# Fitting a helical minibinder to peptide deformylase

This site on peptide deformylase posed a mixed chemical problem. An exposed strand offered backbone groups for hydrogen bonding, interspersed with hydrophobic side chains, while nearby loops carried acidic residues. A 76-residue minibinder faced this surface with two helices and their connecting loop. All structures and outcomes here were computed predictions, not laboratory measurements.

Target sequence: MARLKVLTFPDPRLRKVAAPVIKFDKSLEKITSDMLETMYSEDGIGLAATQVDIHMRIIVMDISEARNEPKIFINPEFKILNDKSLLSFIEGCLSVPGVSEEITRPDNIILTWQDINGTIHEDKPSGLLTVCIQHEIDHLEGKLMVDYLSPLKRDRIRKKATK

Starting binder: SKKEIRRLRKQLKYYRKLVRKADRYQKKLNAEFKAAGGKPYKQPEYKKKGEKNFKYRNRVQAKIDKIEKALEALSQ

Structure prediction before any mutation:
């Protein structure tokens, strides 16, 4: 397993849109393993492949208290079932170090993804998982948590990050 | 009727107040979370309380939405 370099805002590679995973092979297993090691070593609860300059639709996540329940989401998609049902938490991001901001997201979604073997899964996540998975899917679309903030706040964060 | 519209507007005002209270409580939870280091897996009560608060908020919002639809229909 290898520790990958995490890209930080405003690096333009964070804005690339990830491509679907087609082959569920040993190289995919190595990528997800390296991403999990990177996530844990950086003390993160989630990591998208875009954040490590891999432009494939891959997410790793572990929101467990014991940090021992890794989850892998390949080609994840979600559909909002009720856009008036919301959930808000303070979000941080490995790619925006030192920044914590309240972000509001839909909490009534249906999530579809593939596991490491290419098997399709569907679920209605709840709570923190629902917020976290949307955060990571945003990365695959070239979106960052700072995009939800006012232009003034985002510019302040950009200036601080480039000092 | 005018009486039904008045009743619904009074209910709407009440439920909107409950949403504002829920939002203030969330701001308090968020401040405590940040002050404690901002790590979700180290603060399971933040996850639990936030989820409970928003479950409540969403139920109240659904009542607001229903009342708003009823008021819209009565104003036609």
């Amino acid at each position: 397993m290898a520790r990958l370099k995490v890209l930080t805002f405003p690096d333009p590679r964070l804005r690339k849109v990830a491509a679907p995973v087609i082959k569920f092979d040993k190289s995919l297993e190595k990528i997800t393993s390296d991403m999990l090691e990177t996530m844990y070593s950086e003390d993160g609860i989630g990591l998208a492949a875009t954040q490590v300059d891999i432009h494939m639709r891959i997410i790793v996540m572990d929101i467990s208290e014991a940090r021992n329940e890794p989850k892998i989401f390949i080609n994840p998609e979600f559909k909002i079932l009720n856009d008036k049902s919301l959930l808000s938490f303070i979000e941080g991001c490995l790619s925006v170090p030192g920044v914590s901001e309240e972000i509001t997201r839909p909490d009534n979604i249906i999530l579809t993804w593939q596991d490491i073997n290419g098997t399709i899964h569907e679920d209605k996540p709840s709570g923190l998982l629902t917020v976290c998975i949307q955060h990571e899917i945003d990365h695959l679309e070239g979106k960052l948590m700072v995009d939800y903030l006012s232009p003034l706040k985002r510019d302040r964060i950009r200036k601080k990050a480039t000092k | 009727s005018k009486k039904e519209i008045r009743r619904l507007r009074k209910q709407l005002k009440y439920y909107r107040k409950l949403v504002r209270k829920a939002d203030r409580y969330q701001k308090k939870l968020n401040a405590e979370f940040k002050a404690a280091g901002g790590k979700p897996y180290k603060q399971p009560e933040y996850k639990k309380k936030g989820e409970k608060n928003f479950k409540y908020r969403n139920r109240v919002q659904a009542k607001i939405d229903k009342i708003e639809k009823a008021l819209e229909a009565l104003s036609q």

Every edit was to the binder. Each variant was compared with the parent sequence, meaning the best design at that point, and its edits were carried forward only where stated.

## P40F and G50Y

Loop residue P40 packed on target I45, and G50 in helix 2 grazed target L87 and F89. With both made aromatic, the variant scored below the parent sequence. No reliable pose emerged; either ring may have crowded the interface.

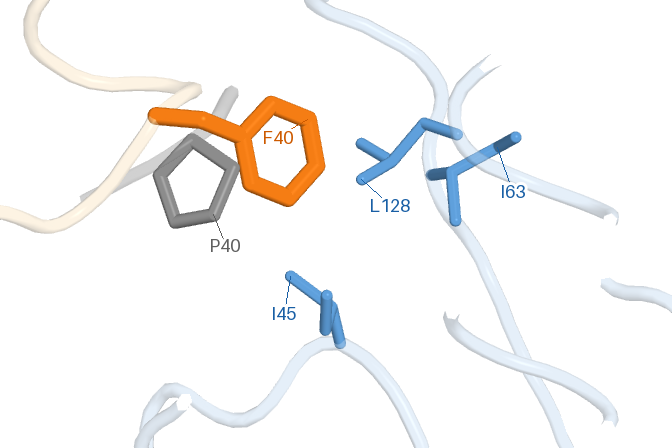
P40F near target I45, I63 and L128, with the old side chain gray, the new one orange and target residues blue. In every panel, a dashed line is a polar contact in that particular model; the text counts only contacts that most of the models share.

## Y46F

Y46 in helix 2 lay against target F89 and hydrogen-bonded to the backbone of target I90. Phenylalanine scored far below the parent sequence, and the binder's placement became uncertain. Only a hydroxyl had been removed, suggesting that its hydrogen bond anchored the helix.

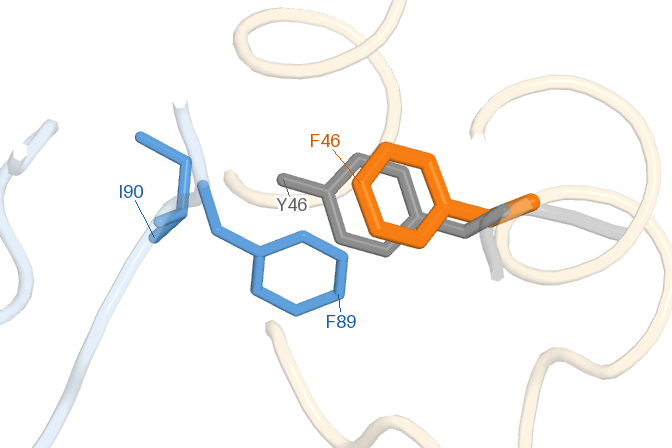
Y46F beside target F89 and I90.

## Y46I and F54R

Isoleucine replaced the same tyrosine, and arginine replaced F54, which covered target L86, L87 and S88 from helix 2. The pair scored far below the parent sequence, without a dependable pose. Losing the tyrosine hydroxyl could have sufficed, so the arginine's effect remained unknown.

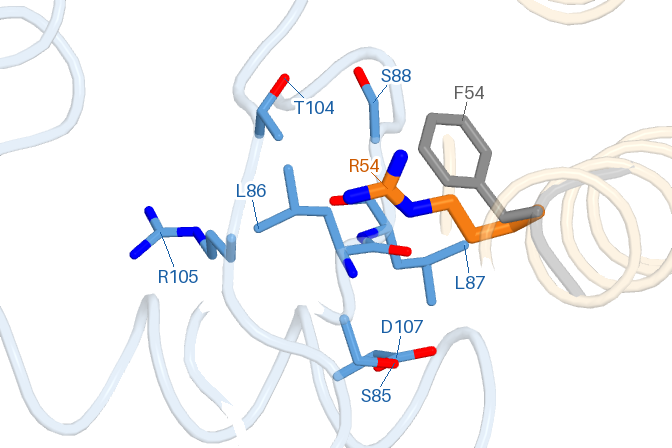
F54R laid onto the parent's pose, near target L86, L87, S88 and D107.

## E51Y and N58V

In helix 2, E51 touched target F89 and G127 and hydrogen-bonded to the target's L128 backbone. N58 bonded to target S85, D107 and the L86 backbone. Replacing both gave a variant that scored far below the parent sequence and could not be placed reliably. Valine's side chain cannot hydrogen-bond, a plausible cost, though tyrosine's bulk may also have mattered.

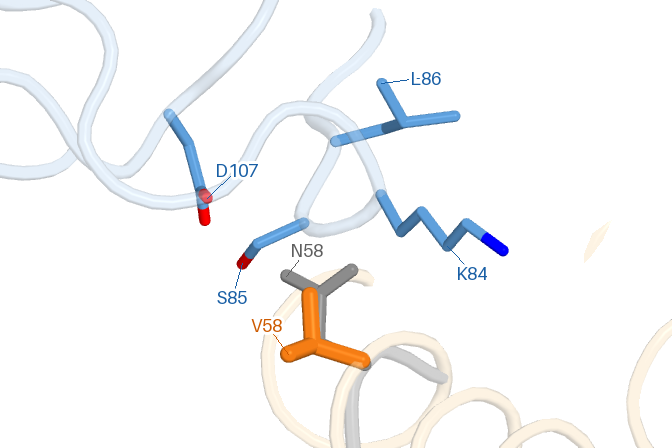
N58V overlaid on the parent's pose, with target K84, S85, L86 and D107.

## K34R and F54N

K34 in helix 1 contacted target I90 and bonded to the target's S100 backbone, while F54 rested on target residues 86–88. This variant scored far below the parent sequence. With no trustworthy pose, the contacts could not explain the drop or assign it to either edit.

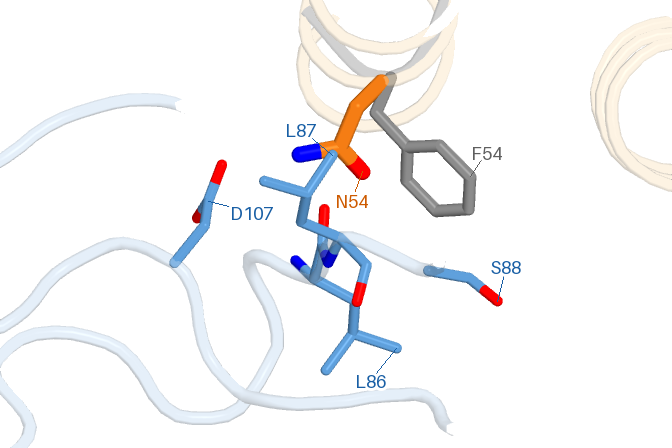
F54N superimposed on the parent's pose, beside target L86, L87, S88 and D107.

## Y41K, P44K and F54S

Loop residue Y41 bonded to target D43 and touched target I45 and R67; P44 in helix 2 met target E65. Both became lysine, while F54, against the target strand, became serine. The result scored far below the parent sequence, its pose unresolved. Any attraction to the acidic loops apparently failed to offset the other changes.

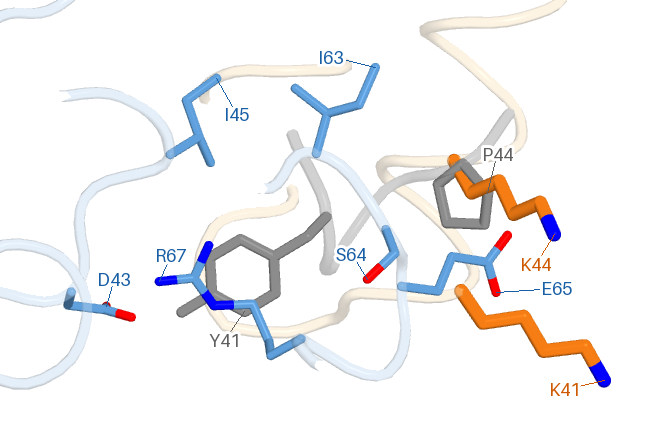
Y41K and P44K laid onto the parent's pose, near target D43, I45, E65 and R67.

## K47Q

K47 in helix 2 leaned on target L128. Glutamine scored above the parent sequence and was kept. It preserved that contact, and binder P40 also reached L128, although binder E51 and N58 each lost a hydrogen bond. A neutral amide probably suited this hydrophobic patch better than a charge.

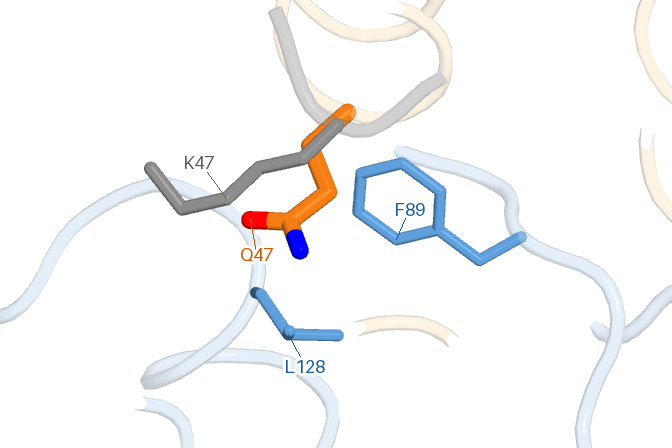
K47Q beside target F89 and L128.

## N30F, Q43N and Q47F

N30 in helix 1 touched target I90 and bonded to target E102, loop residue Q43 had no lasting contact, and Q47 met target L128. The triple edit scored below the parent sequence. Both new rings reached target F89 and N43 stayed free, but hydrogen bonds to target E102 and S100 disappeared. The added hydrophobic contact perhaps did not repay those losses.

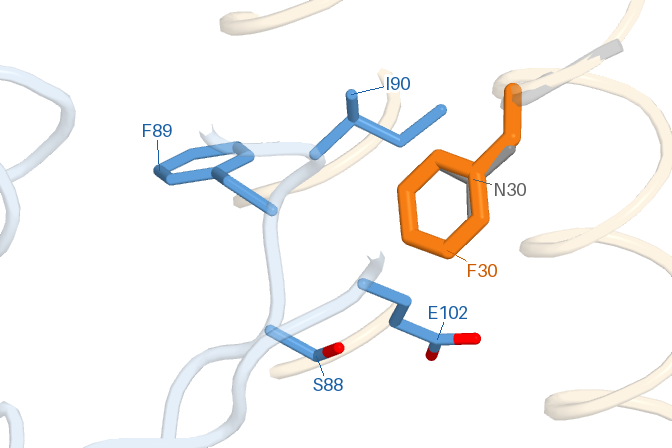
N30F among target S88, F89, I90 and E102.

## D23E and K39R

D23 in helix 1 had no regular partner on the target, while loop residue K39 formed a salt bridge with target D43. This variant scored above the parent sequence and replaced it. R39 kept the bridge, and E23 remained unengaged. Binder K27 now paired with target E102, and binder Q26 and R57 bonded to the target backbone at S88 and K84. These indirect gains may have outweighed some lost loop packing.

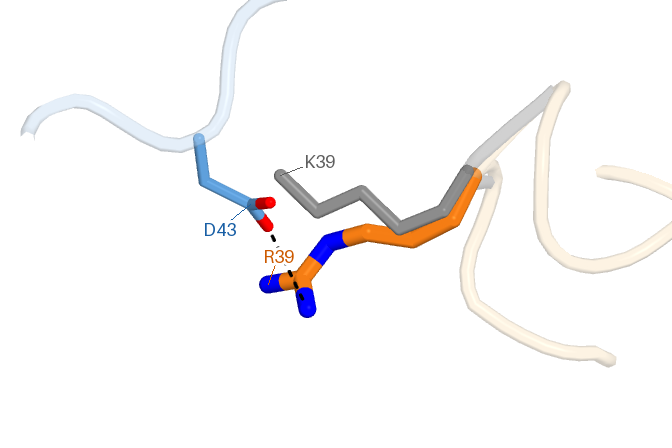
K39R beside target D43.

## F33Y, K34T and Y41R

F33 and K34 in helix 1 both touched target I90, with K34 also bonding to the target's S100 backbone. Y41 contacted target D43 and R67. Together the edits scored far below the parent sequence and yielded no credible pose. Disturbed packing around target I90 was one possible cause.

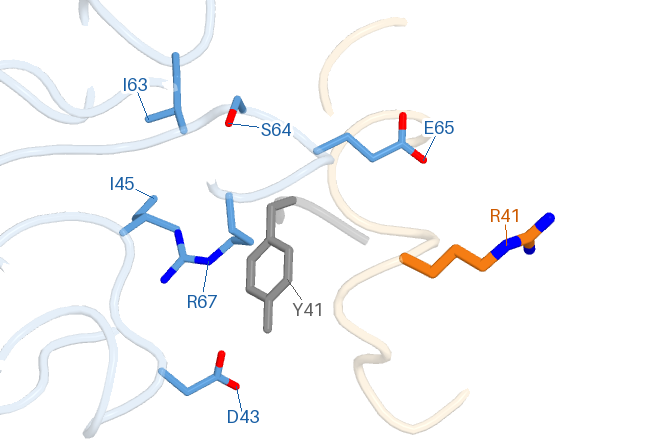
Y41R overlaid on the parent's pose, near target D43, I45, E65 and R67.

## Q43E, F54N and E72K

F54 still covered target L86, L87 and S88, whereas Q43 in the loop and E72 in helix 2 lacked persistent contacts. The combination scored far above the parent sequence, and all three edits were retained. N54 touched target L87 and bonded to the target's S88 backbone. Binder N30 also gained a bond to S88, while binder R39 lost its salt bridge.

Better hydrogen bonding along the strand was a likely contributor. However, F54N had fared badly alongside K34R in an earlier parent, so context appeared to matter, and E43 and K72 could have contributed despite gaining no steady contacts.

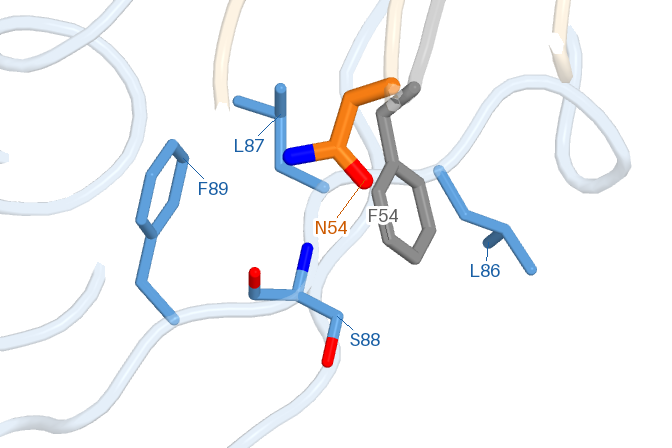
F54N against target L86, L87, S88 and F89.

## G50I

G50 only brushed target F89. Isoleucine there scored far below the parent sequence. It packed against F89, but binder N30 lost its bond to target S88, and binder P40 left target E91 and G92. As with G50Y, extra bulk may have kept helix 2 from settling closely.

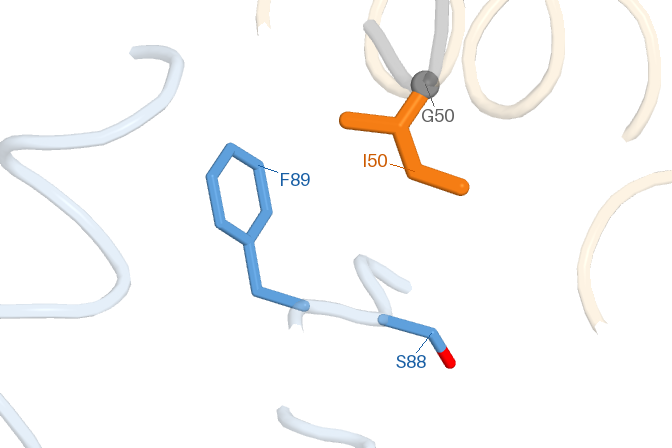
G50I beside target S88 and F89.

## Q61E

Q61 in helix 2 rested against target K84. The glutamate variant scored far below the parent sequence and had no reliable pose. The contacts did not explain this, since an acid beside lysine would ordinarily seem favorable.

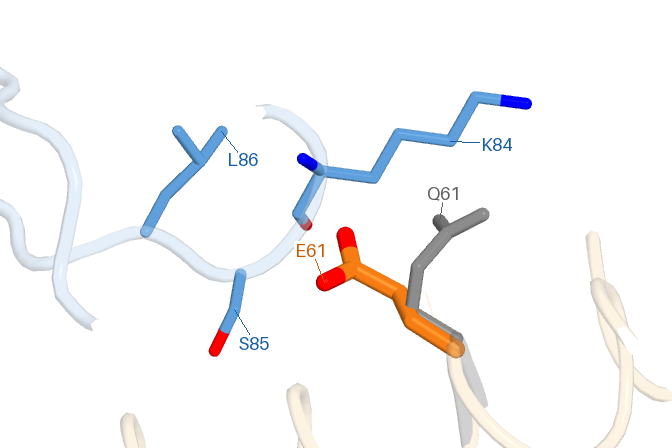
Q61E superimposed on the parent's pose, with target K84, S85 and L86.

## N58I

In this parent, N58 hydrogen-bonded to target S85, D107 and the L86 backbone. Isoleucine scored far below the parent sequence, leaving the binding mode uncertain. Echoing the variant containing N58V, this single edit suggested that a branched hydrocarbon could not replace the amide's bonding network.

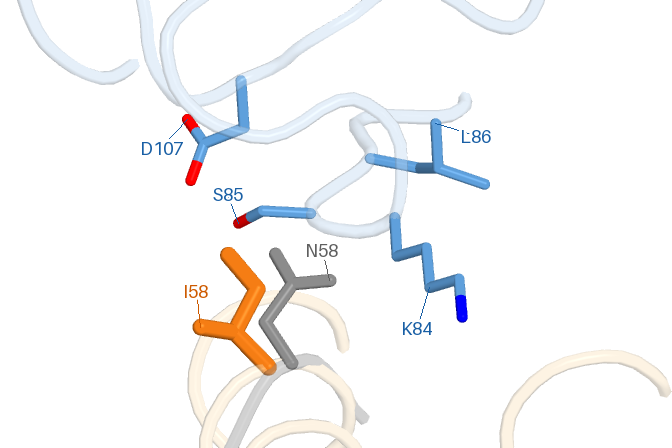
N58I laid onto the parent's pose, near target K84, S85, L86 and D107.

## Q26V, Y46L and E51K

Q26 in helix 1, together with Y46 and E51 in helix 2, bonded to the target backbone at S88, I90 and L128, respectively. Their joint replacement scored far below the parent sequence, with no convincing pose. Losing the Y46 hydroxyl again offered an explanation, obscuring the effects of the other edits.

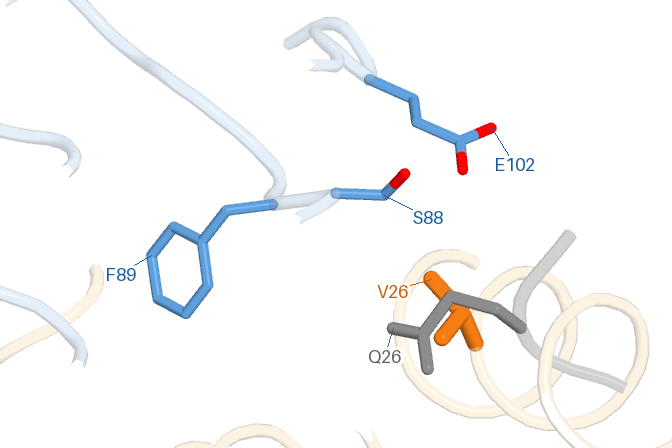
Q26V overlaid on the parent's pose, beside target S88, F89 and E102.

## Y41G and E51D

Y41 by now contacted target I45, E91, L128 and C132 and bonded to the target's G92 backbone. E51 touched target F89 and G127 and bonded to the L128 backbone. The shortened pair scored above the parent sequence and was adopted. Both new residues only skimmed the target, while binder K42 reached target I45 and binder P44 met target E65. Glycine may have let the loop resettle, though neither edit was tested alone.

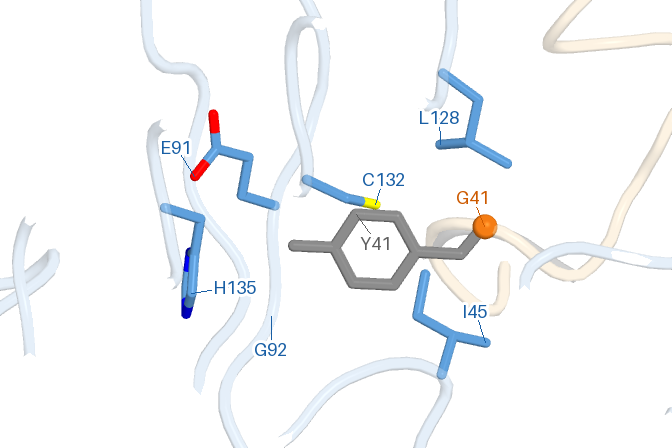
Y41G near target I45, E91, G92, L128 and C132.

## What the predictions favored

The best design combined D23E, K39R, Y41G, Q43E, K47Q, E51D, F54N and E72K. It scored far above the starting binder, with a confidently predicted interface.

Final binder: SKKEIRRLRKQLKYYRKLVRKAERYQKKLNAEFKAAGGRPGKEPEYQKKGDKNNKYRNRVQAKIDKIEKALKALSQ

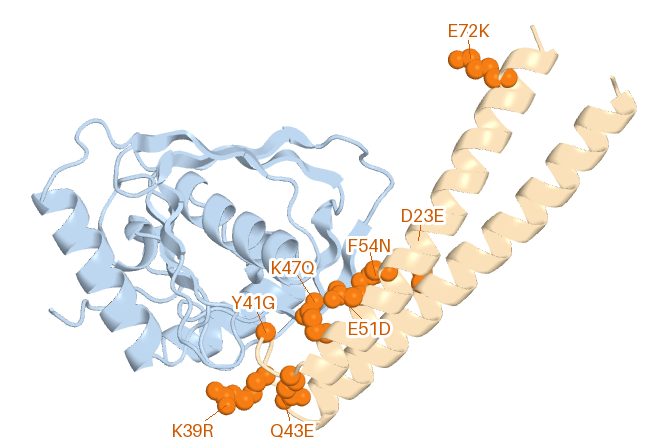
The final complex, with the target pale blue, the binder pale orange and side chains that differ from the start as orange spheres.

The predictions favored polar side chains that hydrogen-bonded to the target backbone from K84 to I90. Single edits best supported tyrosine at binder position 46 and asparagine at 58, with binder Q26, N54 and R57 extending the row. Around target I90, binder N30, F33 and K34 supplied packing, and neutral glutamine was preferred at binder position 47, beside target L128.

Complementary charges bordered the modelled interface: binder K27 and K34 faced target E102 and E101, binder R39 and K42 faced target D43, and binder D65 and E68 faced target K84. Binder positions 41 and 51 accepted smaller residues when changed together.

For predicted binding, the edits to avoid were removing the Y46 hydroxyl, making position 58 hydrophobic, adding bulk at G50 and replacing Q61 with glutamate.